Mutating a minibinder against a gastropod Kazal-like protein

A tyrosine sits on a loop of our target, a Kazal-like domain-containing protein from Gastropoda, offering a ring to pack against and a hydroxyl for hydrogen bonding. The binder facing it is an 81-residue minibinder with three helices. All structures and binding outcomes here are computed predictions, not measurements.

Target: MNRLILLGLAFTAVNCQFDGLFSSFYCSRALDKDCNNYSKHEECGQNGITYRNRCEYTQARCQGTQTDIAHYGPCTAGSHTNNTIPGFDGDQAALDFLCVQLSHETCPSTVDQVCASDNVTYQNLCEYEKQKCTHRDLHIQNSGVCA

Starting binder: GEERMKLEEAVRQVLLGMQFMVIDRLEETKDPEERRKILMEYKKELESRLKRVEKVYPEEDVELVKEIMKEAYEDVVRRYQ

Predicted structure:
């Protein structure tokens, strides 16, 4: 009962913004993980944050953190930069590049439905993303089936 | 110019997701033979995607994508090989 009803939401639904910034397929998988269970492979972000591993960094990016990795290993006094990270205004370019890849991929058969703005229920995020590639105004309305 | 910067950013964003997926698989096993198979599959997938990129993008953009894919692959290999 604890997984779905007490909160009344899916974790993926809470992160609606990653649909517009990054491939929602990868972010939904990353946000479900406990990154403390991953091996410690520290990386220093250009924002001065030491990430325990790529799992932590990926989660931060999926939640809106706009930083690149400055170097492998923890941040030191000389590691920080003042550079603004370009490229998060590039959602359309990221989608264009992803769509070049997706046209050939068979989506998994996993059922994890989403309702899109065209009032179609897609079997999973992969099927939705393939449709978004030819319908760029498409966006997710809610997790689960359409009403 | 500005379109080239957008492409580089887009490629790095997509590869971040792919890197996470392969690292997640690598973290599920400590068996060196299984890890070698996972890294091999990752390399083959990058090569396959590059071939599709070659069909759509001009040569200079293909070279950029190739460089970033090489960096992404080598980063994973250094940590998990």
């Amino acid at each position: 009962m604890n997984r779905l009803i007490l909160l009344g939401l899916a974790f993926t639904a809470v992160n609606c913004q990653f649909d517009g910034l990054f491939s929602s397929f990868y972010c939904s998988r990353a946000l479900d993980k406990d990154c403390n269970n991953y091996s410690k492979h520290e990386e220093c972000g250009q924002n001065g944050i030491t990430y325990r591993n790529r799992c932590e960094y990926t989660q931060a990016r999926c939640q809106g953190t706009q930083t690149d990795i400055a170097h492998y290993g923890p941040c030191t006094a000389g590691s920080h930069t003042n550079n603004t990270i370009p490229g998060f205004d590039g959602d359309q370019a990221a989608l264009d590049f992803l769509c070049v890849q997706l046209s050939h991929e068979t989506c998994p058969s996993t059922v994890d439905q989403v309702c899109a703005s065209d009032n179609v229920t897609y079997q999973n995020l992969c099927e939705y993303e393939k449709q978004k590639c030819t319908h760029r105004d498409l966006h997710i309305q809610n997790s689960g089936v359409c009403a | 110019g500005e379109e080239r910067m957008k492409l580089e950013e887009a490629v790095r964003q997509v590869l971040l997701g792919m890197q996470f997926m392969v690292i997640d698989r690598l973290e599920e096993t400590k068996d060196p033979e299984e890890r070698r198979k996972i890294l091999m599959e990752y390399k083959k997938e990058l090569e396959s995607r590059l071939k599709r990129v070659e069909k759509v993008y001009p040569e200079e953009d293909v070279e950029l994508v190739k460089e970033i894919m090489k960096e992404a692959y080598e980063d994973v290999v250094r940590r998990y090989q």

That tyrosine is target Y38. The starting binder is our first baseline, and each design is built on and compared with the best so far.

If D to Q at position 24 and E to A at position 27 are applied, predicted binding falls sharply. In the baseline, binder D24 forms a salt bridge with target K33 and a hydrogen bond to Y38, while binder E27 hydrogen bonds to target S39. The mutations remove both charges, and the binder can no longer be placed reliably. This design cannot separate their effects.

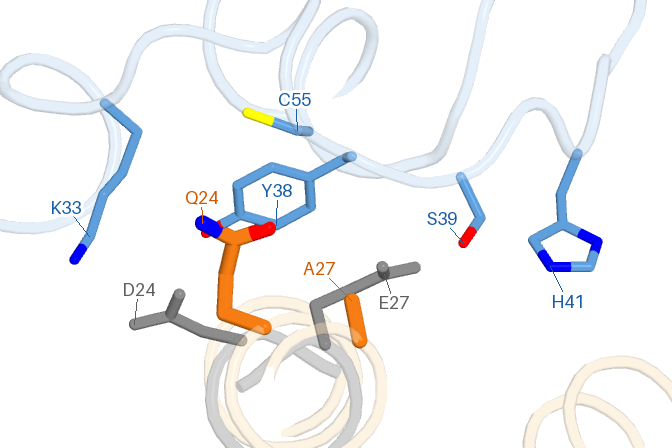
D to Q at position 24 and E to A at position 27 on the baseline pose, with old side chains gray, new ones orange and target K33, Y38 and S39 blue. These views use one predicted model apiece and draw its polar contacts as dashes; the text follows the consensus of the predictions, so the two can differ.

Q to W at position 13 with V to W at position 14 leaves the modelled hold tighter. On the first helix, position 13 trades a hydrogen bond to target R61 for packing against R61 and G90. Position 14 keeps target F97 and exchanges L98 for F22. The large rings probably bury more surface, and both are carried forward.

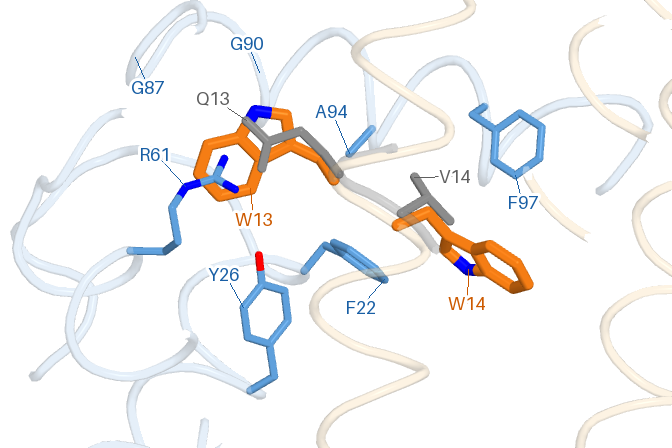
Q to W at position 13 and V to W at position 14, with target F22, R61, G90 and F97.

E to D at position 27 with V to E at position 65 greatly weakens predicted binding, leaving no dependable pose. Aspartate may be too short to reach target S39. Binder V65, on the third helix, only grazes target F97, but a charge beside that ring could also be costly.

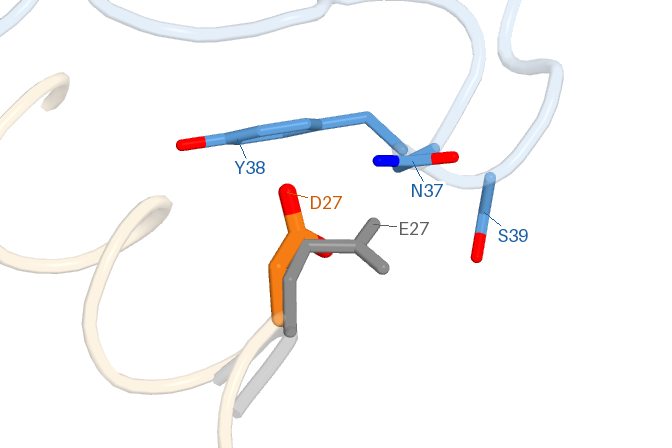
E to D at position 27 on the baseline pose, with target N37, Y38 and S39.

With E to A at position 27 alone, computed binding comes out far weaker. Binder E27 lies against target Y38 and hydrogen bonds to both the side chain and backbone of S39. Alanine's methyl group can make neither bond, which suggests they help anchor the binder.

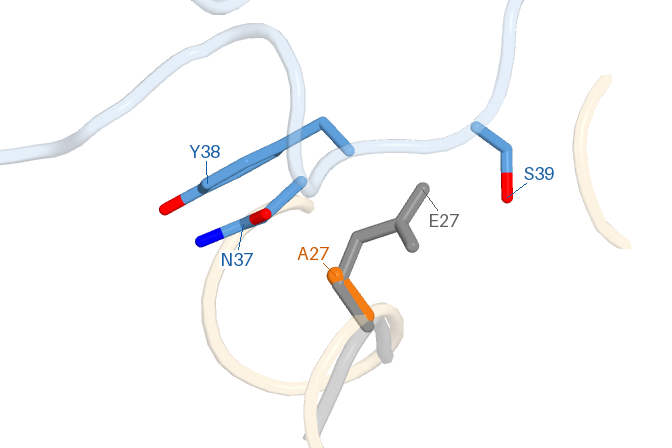
E to A at position 27 on the baseline pose, with target N37, Y38 and S39.

Apply E to Y at position 9 and V to A at position 11, and predicted binding goes up. Binder E9 touches target P86 and sits near the like charge of D89. The pose shifts, and the new tyrosine packs against target T84, I85 and F88, hydrogen bonding to Q46 and the backbone of N83. Position 11 still meets target F97. Less repulsion and more packing may explain the gain, though neither mutation is tested alone. Both join the baseline.

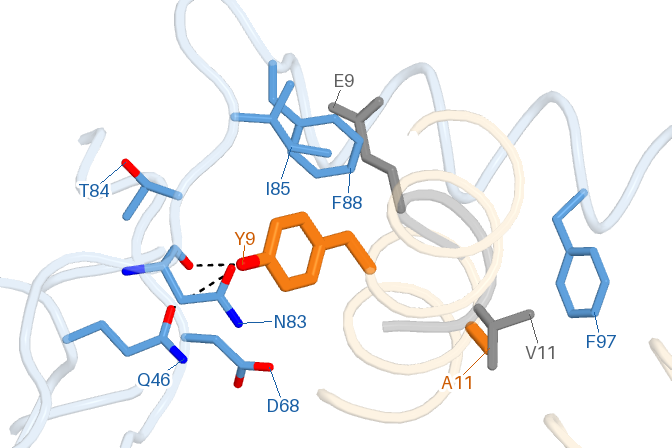
E to Y at position 9 and V to A at position 11, with target Q46, N83, I85, F88 and F97.

M to E at position 21 leaves the predicted hold much looser, with no settled pose. Binder M21 rests against target R29, so a salt bridge might seem within reach. The result suggests that this spot prefers nonpolar contact along the arginine's carbon chain.

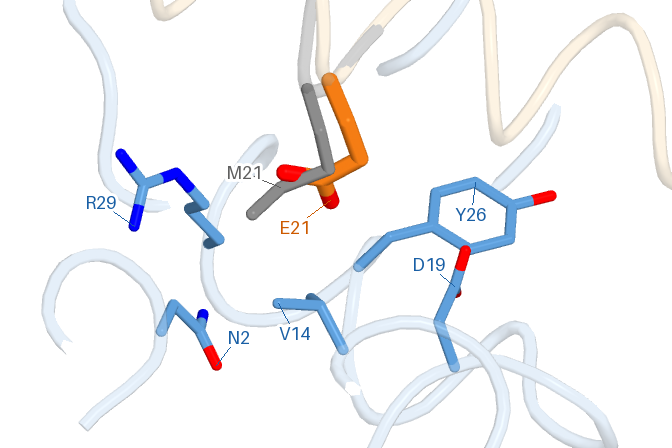
M to E at position 21 on the baseline pose, with target D19, Y26 and R29.

F to L at position 20 with K to I at position 55 severely weakens modelled binding. Binder F20 nestles among target A30, Y38, C55 and T58, a space leucine may underfill. Isoleucine cannot keep the salt bridge from binder K55 to target E105. Either loss could explain why the placement becomes uncertain.

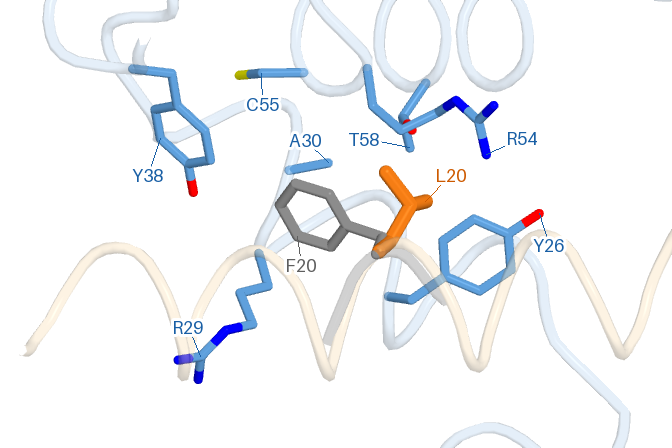
F to L at position 20 on the baseline pose, with target A30, Y38, C55 and T58.

With Y to Q at position 80, predicted binding comes out far below the baseline, and no clear pose emerges. Binder Y80, at the end of the third helix, leans on target H41. Glutamine probably cannot replace the ring's broad face.

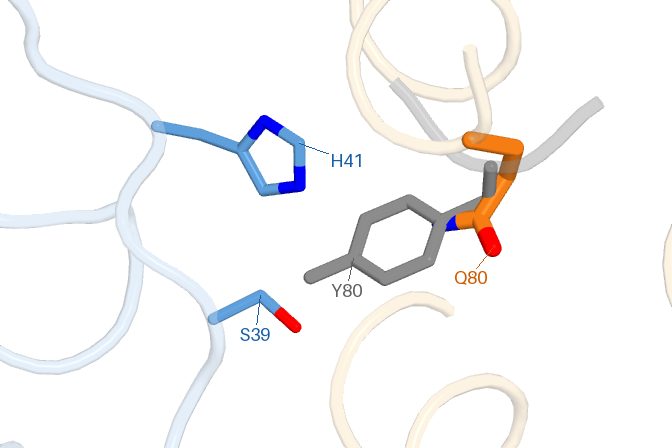
Y to Q at position 80 on the baseline pose, with target S39 and H41.

If E to R at position 27 is applied, expected binding drops steeply. Arginine is longer than glutamate and donates hydrogen bonds where glutamate accepts them, making it an unlikely partner for the backbone NH of target S39.

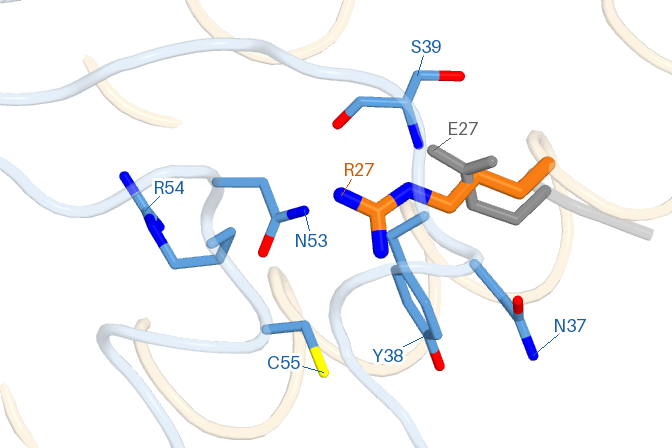
E to R at position 27 on the baseline pose, with target Y38, S39 and R54.

F to K at position 20 leaves the computed hold far looser, with no reliable placement. Lysine removes the ring that fits between target A30, Y38, C55 and T58, and would probably bury a charge there.

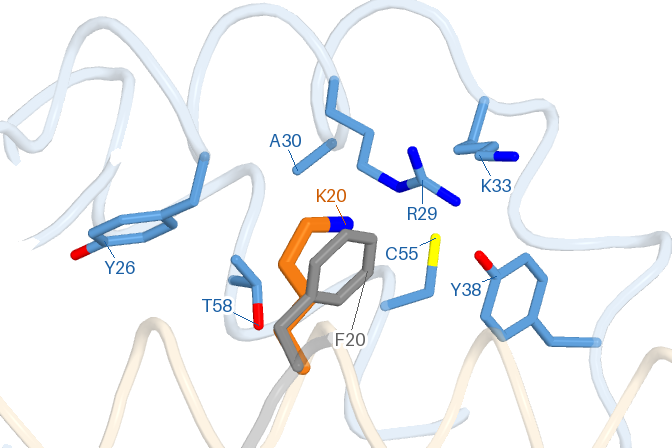
F to K at position 20 on the baseline pose, with target A30, Y38, C55 and T58.

R to H at position 25 with E to P at position 27 weakens predicted binding drastically. Binder R25 touches target F11, and the effect of histidine there is unknown. Proline gives up the side-chain bonds to target S39 and may distort the first helix.

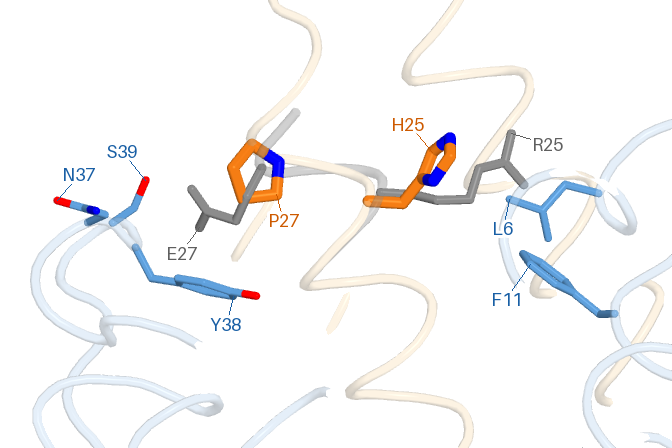
R to H at position 25 and E to P at position 27 on the baseline pose, with target F11, Y38 and S39.

With R to K at position 79, modelled binding comes out much weaker and the pose is uncertain. Binder R79 packs against target H41 and Y72 and forms a salt bridge with E43, despite the nearby positive R54. Lysine keeps the charge, so arginine's reach and flat tip seem to matter.

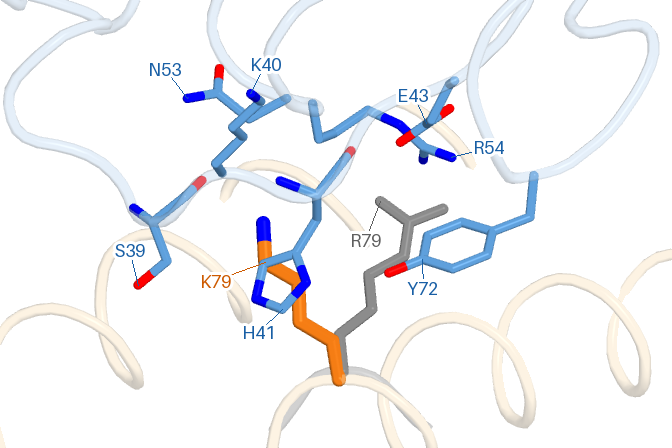
R to K at position 79 on the baseline pose, with target H41, E43, R54 and Y72.

Apply E to L at position 28 and K to L at position 44, and predicted binding goes down. Binder E28 only brushes target R29, and neither binder K44 nor either leucine makes lasting contact. Elsewhere, binder W13, W14 and I23 lose touch with target F88, A94 and Y38, respectively. The local contacts do not explain why.

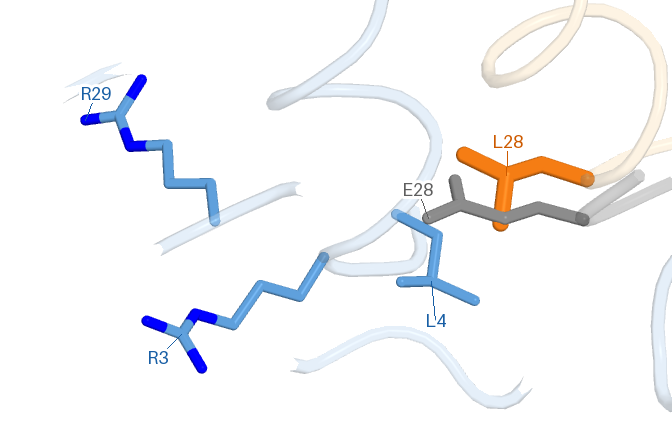
E to L at position 28, with target R3, L4 and R29.

A to G at position 10 leaves the predicted hold tighter. Alanine presses on target A93, whereas glycine only skims A93, A94 and F97. As the pose shifts, binder K6 meets target F88, binder Y9 meets target G90, and the backbone of binder W13 hydrogen bonds to target R61, while contacts with target T67, N83 and I85 are lost. Removing the methyl may let the helix settle more comfortably. The glycine stays.

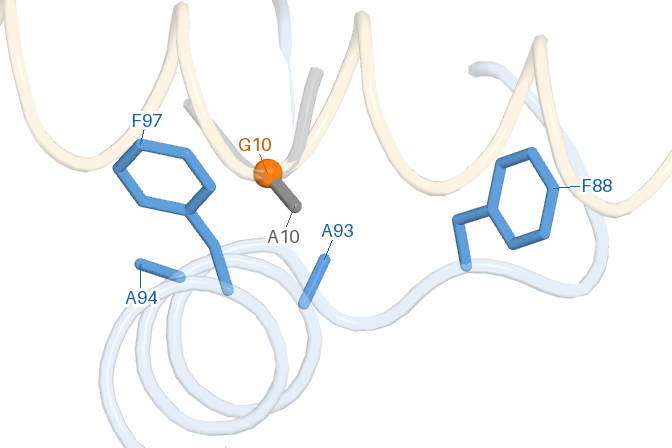
A to G at position 10, with target F88, A93, A94 and F97.

L to F at position 7 with V to A at position 56 greatly weakens computed binding, leaving no trustworthy pose. Binder L7 touches target F97, where phenylalanine may be too bulky. Binder V56 covers target V100, Q101 and H104, where alanine may leave a gap. Either could be responsible.

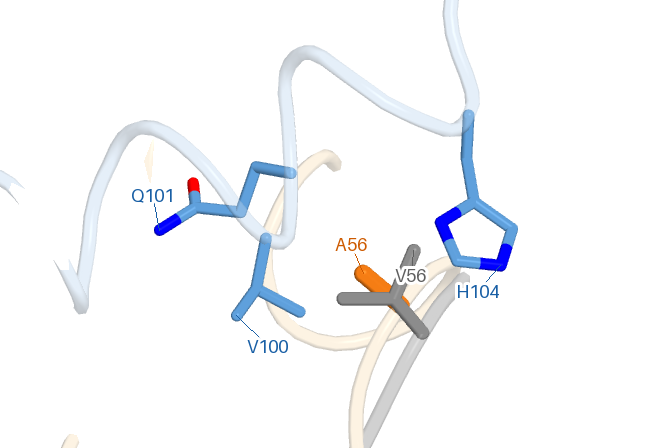
V to A at position 56 on the baseline pose, with target V100, Q101 and H104.

With E to R at position 45, predicted binding comes out stronger. This second-helix glutamate hardly reaches target F11, while arginine packs against target C16. Binder Y9 and W14 gain target D68 and G20, respectively, and binder Y57 hydrogen bonds to the backbone of target F97, though binder Q19 loses its packing against target R54. The benefit may be spread across the interface. The arginine is kept.

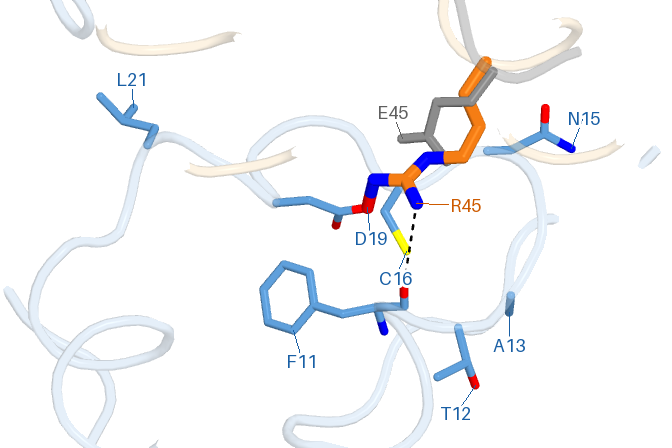
E to R at position 45, with target F11, C16 and D19.

That design is the best overall. It carries Y9, G10, A11, W13, W14 and R45, has a confidently modelled interface, and is predicted to bind far better than the start.

Final binder: GEERMKLEYGARWWLLGMQFMVIDRLEETKDPEERRKILMEYKKRLESRLKRVEKVYPEEDVELVKEIMKEAYEDVVRRYQ

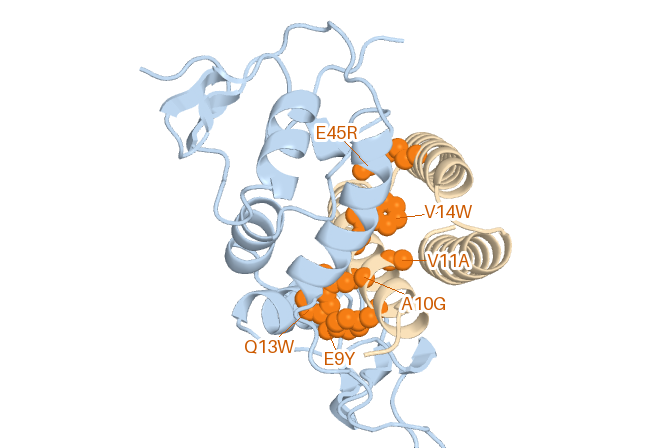
The final complex, with the target pale blue, the binder pale orange and the mutated side chains as orange spheres.

Around target Y38, the predictions favor a binder with an aromatic ring at position 20, a nonpolar methionine at 21 and a glutamate at 27 to bond with target S39. Binder D24 pairs with target R29 and K33, though it is never tested alone. Beside target H41, they favor arginine at 79 and tyrosine at 80.

Toward target F88 and F97, they favor large aromatics at binder positions 9, 13 and 14 combined with small residues at 10 and 11, plus arginine at 45 to reach target C16. They argue against lysine at 20, glutamate at 21, replacing E27, and assuming that lysine can stand in for R79 just because it shares the charge.